Client: The target is the DNA polymerase beta domain protein region from Chloroflexota: MGADISFDTIFADTPVVVAWLFGSRAGGRVHARSDFDIAVLFAPETTREERARWRLELIGRLSAAYRSDAIDLAVLNDAPPLLRYEALRPRHVLYNRNDEERVAFEVRTMQEWFDWAPRYRRMLRARMKQFAEGNVRLGP

The starting design is a 77-residue minibinder: HRSLLEQFAEALENGDLEAAEEILEQEPGFDIREFRRLLNSGDKDAIIEFIRSSDLSPAFANLGIAMIELAFEEDEQ

Here is the predicted structure of the unmutated complex.
């Protein structure tokens, strides 16, 4: 396998509290050219603008460490519920500075997912049927 | 400044499948016409296998599969 990545070195001087792997490497196999999807949770006191700047900086650091331009970094502070749920589902933690904040976020994400999903499911089924038929109804 | 993955997830969450399709057109290897045909079949396992066999990045494929699993989930007590 390739060289080990030191996630502590990448994240320790940043406001990242937790990082997860959720893309192709979450399955436990590593290829030198695999796409990497990494999710981060920033400290709650960070602003959206600060997180956007850090996202760009961290993509650079991760791309250098993996020697790959196929890095994507999702910021879970600002992500939609579906993306939050999917990023957490593999439970592959790369970096964790605060276990209480990590657990609280994971619990909150799962609660939101299960509270929201039944209503969303009904709406989604209707939309998928229309999409599958190629007919999009205009207006209400 | 949102990534395409974040935009795709938001489109799926809102049920805006037209927006999701436009985003997928930027990702090569996904046959949207065959996907629509499979949706009409109502065969969850065939739809999921189609997505897994597509040339989508894993993150896009996983979001699509999550959507399908949610849509086909039976009421459970």
């Amino acid at each position: 396998m390739g060289a080990d990545i030191s996630f502590d070195t990448i994240f320790a001087d940043t406001p990242v509290v937790v990082a997860w792997l959720f893309g192709s490497r979450a399955g436990g196999r590593v290829h030198a050219r695999s796409d990497f999807d990494i999710a981060v949770l920033f400290a709650p006191e960070t602003t959206r603008e600060e997180r956007a700047r850090w996202r760009l900086e961290l993509i650079g650091r991760l791309s250098a460490a993996y020697r790959s331009d196929a890095i994507d970094l999702a910021v879970l502070n600002d992500a939609p519920p579906l993306l939050r749920y999917e990023a957490l589902r593999p439970r592959h933690v790369l970096y964790n500075r605060n276990d209480e904040e990590r657990v609280a976020f994971e619990v909150r994400t799962m609660q939101e997912w299960f509270d929201w999903a039944p209503r969303y499911r009904r709406m989604l089924r209707a939309r998928m049927k229309q999409f599958a038929e190629g007919n999009v109804r205009l207006g209400p | 400044h949102r990534s395409l993955l974040e935009q795709f997830a938001e489109a799926l969450e809102n049920g805006d499948l037209e927006a999701a399709e436009e985003i997928l057109e930027q990702e090569p290897g996904f046959d949207i016409r065959e996907f629509r045909r499979l949706l009409n079949s109502g065969d969850k396992d065939a739809i999921i296998e189609f997505i897994r066999s597509s040339d989508l990045s894993p993150a896009f494929a996983n979001l699509g599969i999550a959507m399908i699993e949610l849509a086909f989930e039976e009421d459970e007590q």

Where do they meet?

Consultant: The binder's first and fifth helices cover a hydrophobic patch around target F22, L82 and L83, bordered by acidic D37 and E86. Its second, third and fifth helices gather around a helical stretch of the target running from Y120 to A132. All structures and outcomes here are computed, with no experiments behind them.

Client: If the first step changes the binder's N to A at position 40 and L to Y at position 70, is predicted binding stronger or weaker?

Consultant: Weaker, so the starting design remains the parent sequence. N40 hydrogen-bonds to the backbone of target A132, and L70 rests against target W113, Y120 and R121. The variant cannot be placed reliably, so its contacts offer no explanation.

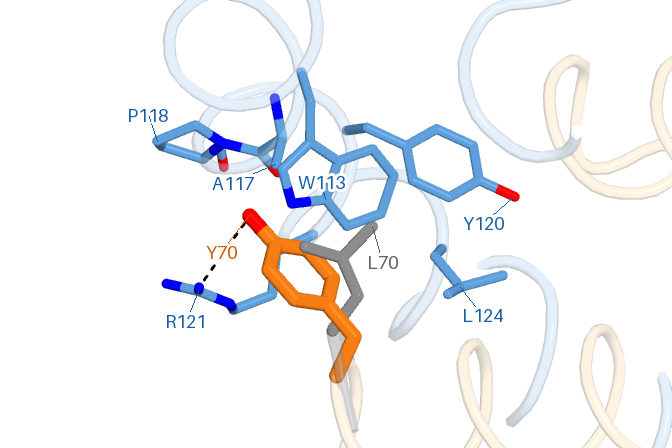
L to Y at position 70, with the old side chain gray, the new one orange, and target residues including W113, Y120 and R121 blue. Each close-up shows one of several predicted models, with close polar atoms joined by dashes; the text follows the consensus of the predictions, so the two can differ.

Client: Would G to Q at position 15, with L to V at position 70, strengthen the modelled grip?

Consultant: No, it weakens the modelled grip. In a loop, Q15 reaches target Y120, M123, L124 and R127, where glycine makes little contact, and V70 keeps leucine's partners. These added contacts don't explain the decline.

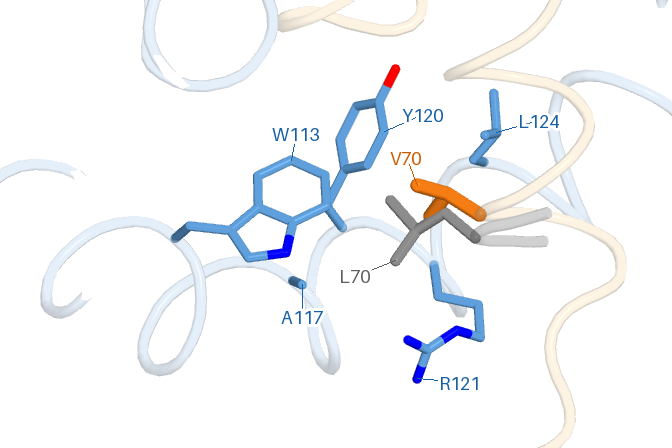
L to V at position 70, beside target W113, Y120 and R121.

Client: Is the variant with L to Y at position 17 a stronger predicted binder than the parent sequence?

Consultant: No, it is predicted to be weaker. L17, in the second helix, nestles against target R127, M128 and F131. With tyrosine, no dependable binding arrangement emerges, perhaps because the rigid ring fits poorly there.

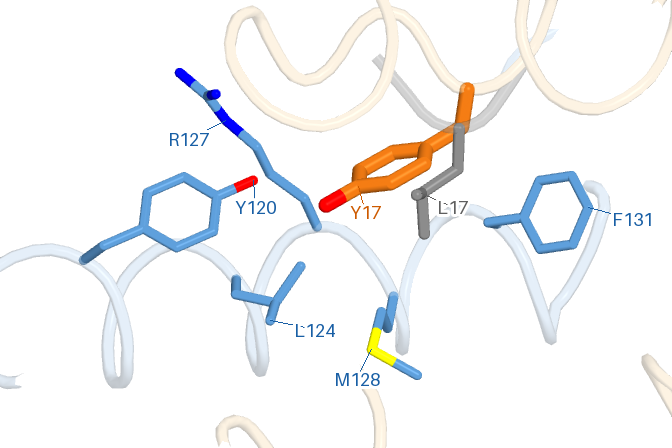
L to Y at position 17, near target R127, M128 and F131.

Client: Does L to Y at position 63 leave predicted binding unchanged?

Consultant: No, predicted binding rises sharply, and this becomes the parent sequence. In the fifth helix, leucine touches target L82, L83 and E86, while tyrosine touches just the two leucines. Its broad ring may suit that hydrophobic surface. The first helix also adjusts: binder E6 gains a salt bridge to target R55, and binder L12 trades target L82 for L124, so some benefit may be indirect.

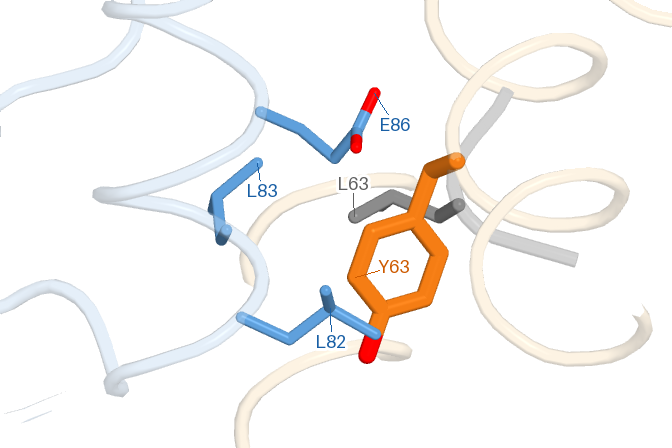
L to Y at position 63, beside target L82, L83 and E86.

Client: With L to E at position 39 and A to R at position 59, would you expect a stronger or weaker binder?

Consultant: Much weaker, by prediction, and without a trustworthy placement. L39 lies against target F131 and A132, and A59 against target F22 and D37. Charge on a nonpolar surface or bulk in a small space could be responsible.

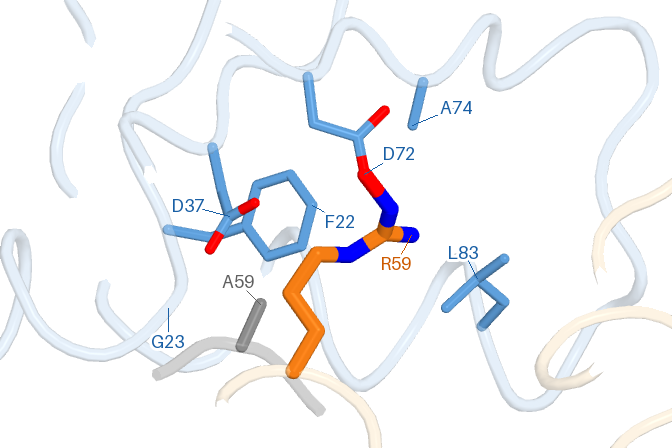
A to R at position 59, near target F22, D37 and D72.

Client: Would L to I at position 12, with N to L at position 40, tighten the predicted grip?

Consultant: Yes, predicted binding strengthens, and both mutations join the parent sequence. Position 12 gives up packing against target L124 and gains a hydrogen bond from its backbone to target R127. In the third helix, L40 settles on target A132, which asparagine by now only grazes. Leucine plausibly suits that nonpolar neighbor, but neither mutation can be credited separately.

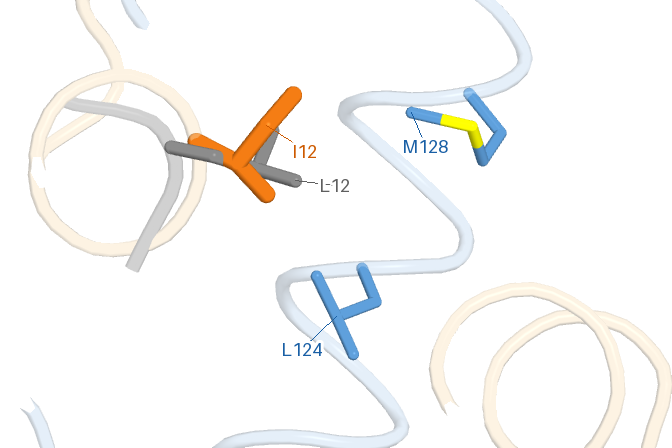
L to I at position 12, near target L124 and M128.

Client: Does L to Y at position 17, with A to G at position 59, give a stronger predicted binder than this parent sequence?

Consultant: No, a far weaker one in the model. Y17 keeps target R127 but loses Q130 and V136. G59 makes a backbone hydrogen bond to target D37 but loses alanine's packing on target F22 and D37. Glycine may also loosen the helix.

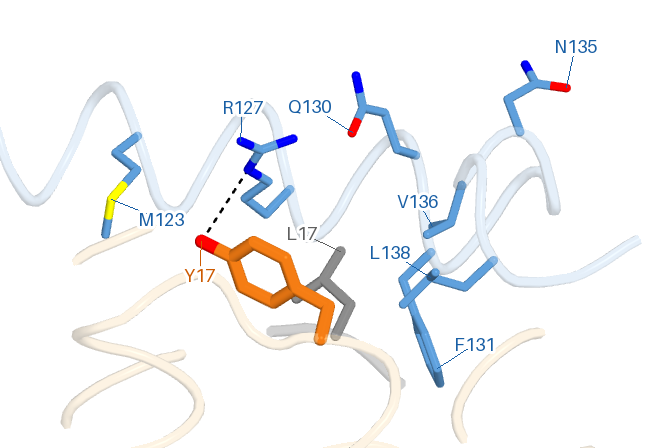
L to Y at position 17, near target R127, Q130 and V136.

Client: Is computed binding unchanged by R to L at position 36 and L to M at position 70?

Consultant: No, computed binding falls steeply. L36 still touches target F131, but loses target A132 and arginine's hydrogen bond to the F131 backbone. M70 exchanges target L82 for R121. Either mutation could be costly.

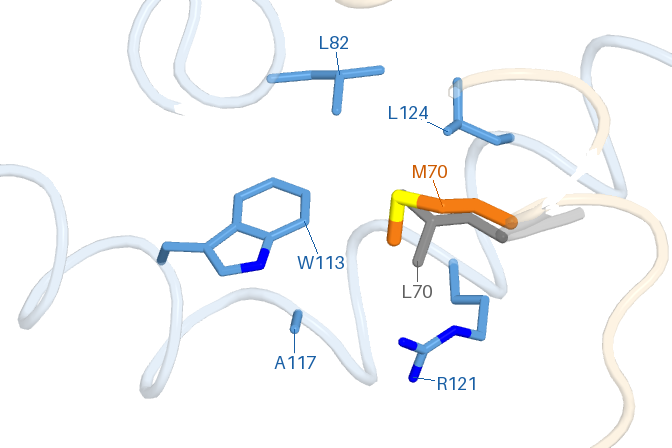
L to M at position 70, among target L82, W113, R121 and L124.

Client: Suppose a step changes L to R at position 24 and R to M at position 52. Is the prediction stronger or weaker?

Consultant: Predicted binding is much weaker. L24 touches target F131, and the backbone of R52 hydrogen-bonds to target R29. Neither replacement keeps a lasting contact, and losing hydrophobic cover on target F131 may matter.

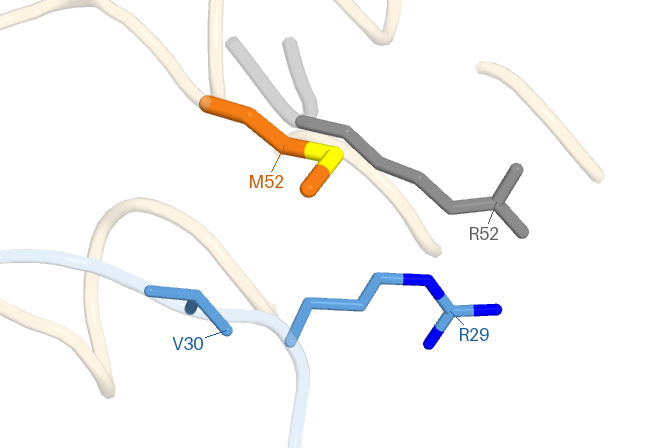
R to M at position 52, near target R29 and V30.

Client: Would E to A at position 21, with Y to L at position 63, improve the modelled hold?

Consultant: No, the modelled hold weakens greatly. A21 keeps target F131 but loses V136, while L63 again touches target E86 alongside L82 and L83. This fits the earlier benefit of tyrosine, though position 21 may contribute.

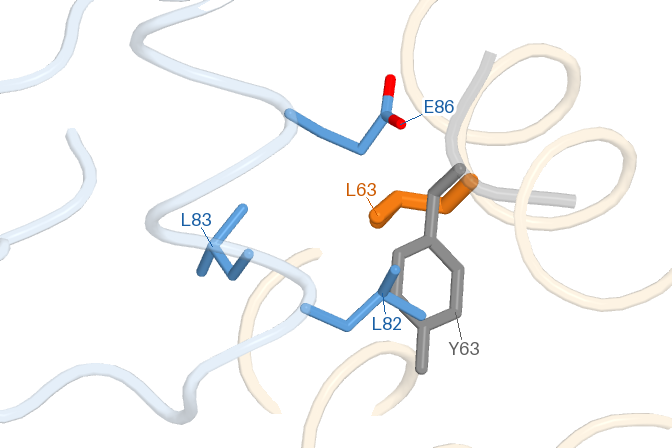
Y to L at position 63, beside target L82, L83 and E86.

Client: Is a variant with L to K at position 5 and I to H at position 32 expected to outdo the parent sequence?

Consultant: No, it is expected to bind far more weakly. K5 leaves target F22 and L83 for a salt bridge with target D35, H32 loses isoleucine's contact with target F131, and the binder shifts. The new charge pair apparently cannot replace the hydrophobic packing.

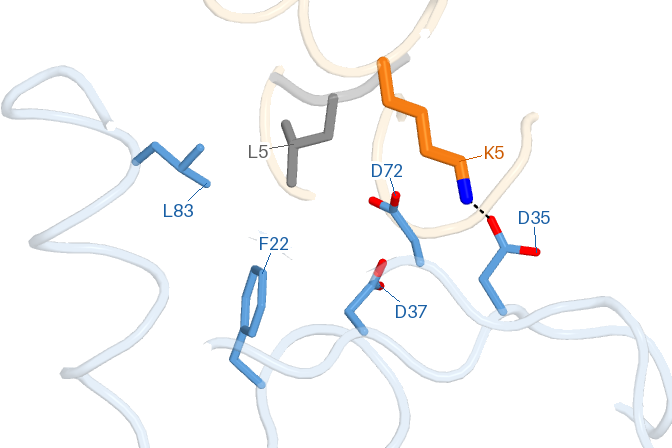
L to K at position 5, near target F22, D35 and L83.

Client: Do L to E at position 40 and A to L at position 59 leave predicted affinity where it is?

Consultant: No, predicted affinity drops a long way. E40 still touches target A132, and L59 adds target L83. However, binder L5 loses target F22 and binder A9 loses target L83, suggesting that the larger residue displaces its neighbors.

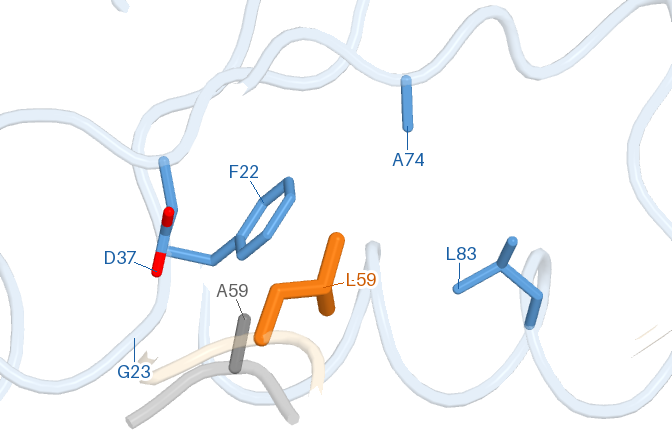
A to L at position 59, beside target F22, D37 and L83.

Client: Would you predict stronger or weaker binding from L to D at position 39 and A to E at position 66?

Consultant: Much weaker, according to the model. D39 only brushes target A132, where leucine packs. E66 gains a salt bridge to target R89, but puts a negative charge beside target E86, alanine's packing partner. Repulsion and lost packing are both plausible causes.

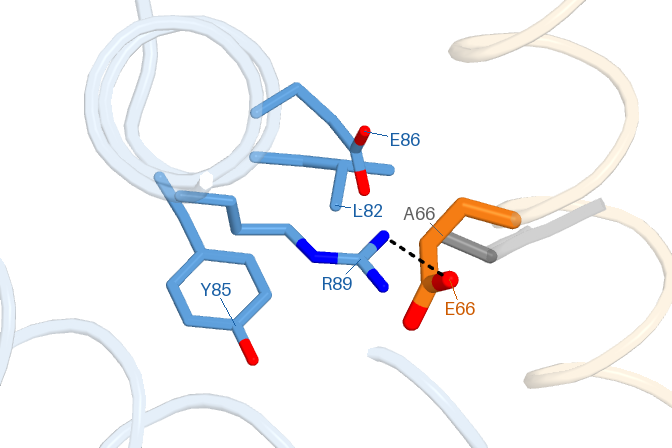
A to E at position 66, near target E86 and R89.

Client: Would L to F at position 5 strengthen the computed grip?

Consultant: No, the computed grip is far weaker. Leucine fits against target F22 and L83, whereas phenylalanine finds no stable contact, and nearby binder E6 and A9 lose contacts too. Shape seems to matter here as well as hydrophobicity.

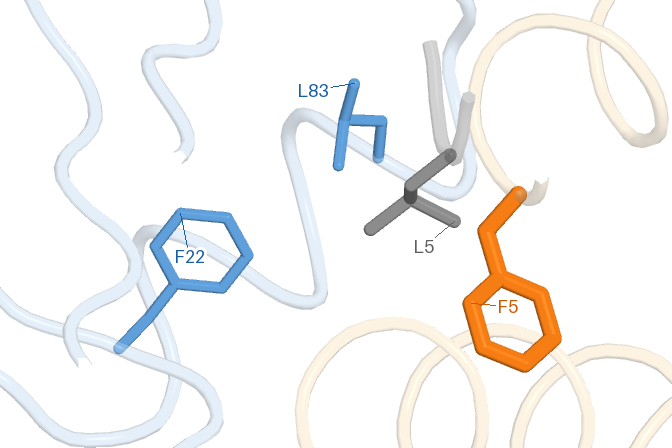
L to F at position 5, near target F22 and L83.

Client: With E to T at position 21 and A to P at position 59, is predicted binding stronger than for the parent sequence?

Consultant: No, it is predicted to be weaker. T21 retains target F131 but loses V136, while P59 keeps alanine's partners and adds target G23. As in several other weaker variants, binder E13 loses hydrogen bonds to the backbone of target L82 and L83, which may contribute.

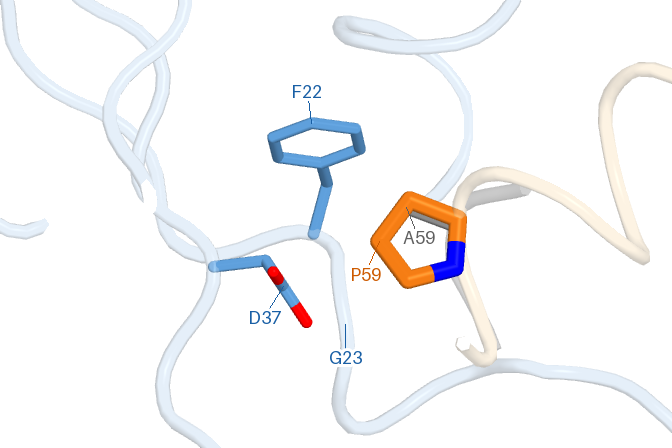
A to P at position 59, beside target F22, G23 and D37.

Client: Do L to M at position 40 and N to W at position 62 leave modelled binding unchanged?

Consultant: No, modelled binding falls sharply. M40 adds target E133 to A132, and W62 spreads over target F22, G23, E86, A87 and P90, where asparagine hardly engages. Yet binder A9 loses target L83 and binder E13 loses target L82, so the bulk may unseat the first helix.

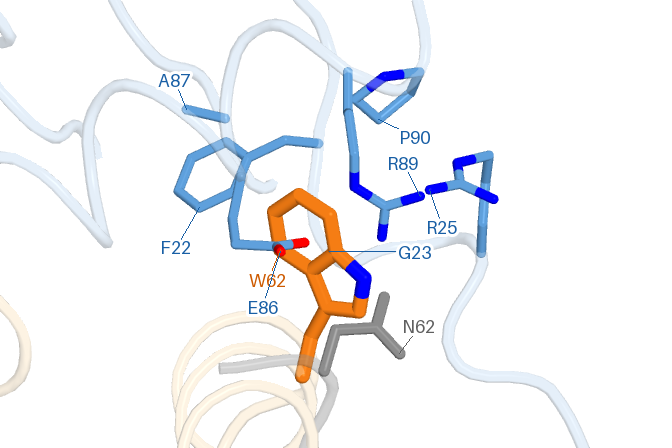
N to W at position 62, among target F22, E86, A87 and P90.

Client: Which design comes out best overall?

Consultant: The one carrying L to I at position 12, N to L at position 40 and L to Y at position 63. It is predicted to bind far better than the start: HRSLLEQFAEAIENGDLEAAEEILEQEPGFDIREFRRLLLSGDKDAIIEFIRSSDLSPAFANYGIAMIELAFEEDEQ

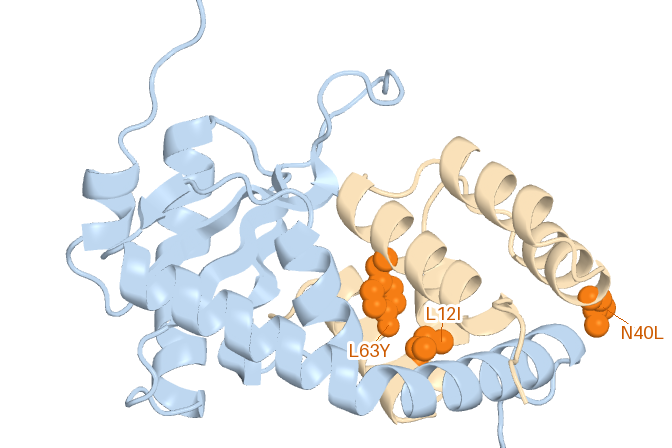
The final complex, with the target pale blue, the binder pale orange and the side chains that differ from the start as orange spheres.

Client: What does this target want from a binder?

Consultant: The predictions favor well-fitted hydrophobic cover on two surfaces. Around target F22, L82 and L83, that means tyrosine at binder position 63, the only isolated gain, leucine at 5 and small alanine at 59. Around target F131 and A132, it means aliphatic side chains at binder positions 24, 32, 39 and 40, with leucine at 17 and 70 further along the target.

They also favor keeping the polar links: binder E6 to target R55, and binder E13 and R36 to the target backbone. They disfavor phenylalanine at 5 and tyrosine at 17. Less certainly, since those mutations come in pairs, they disfavor charges replacing hydrophobic contacts, an acid beside target E86, and extra bulk at 59 or 62.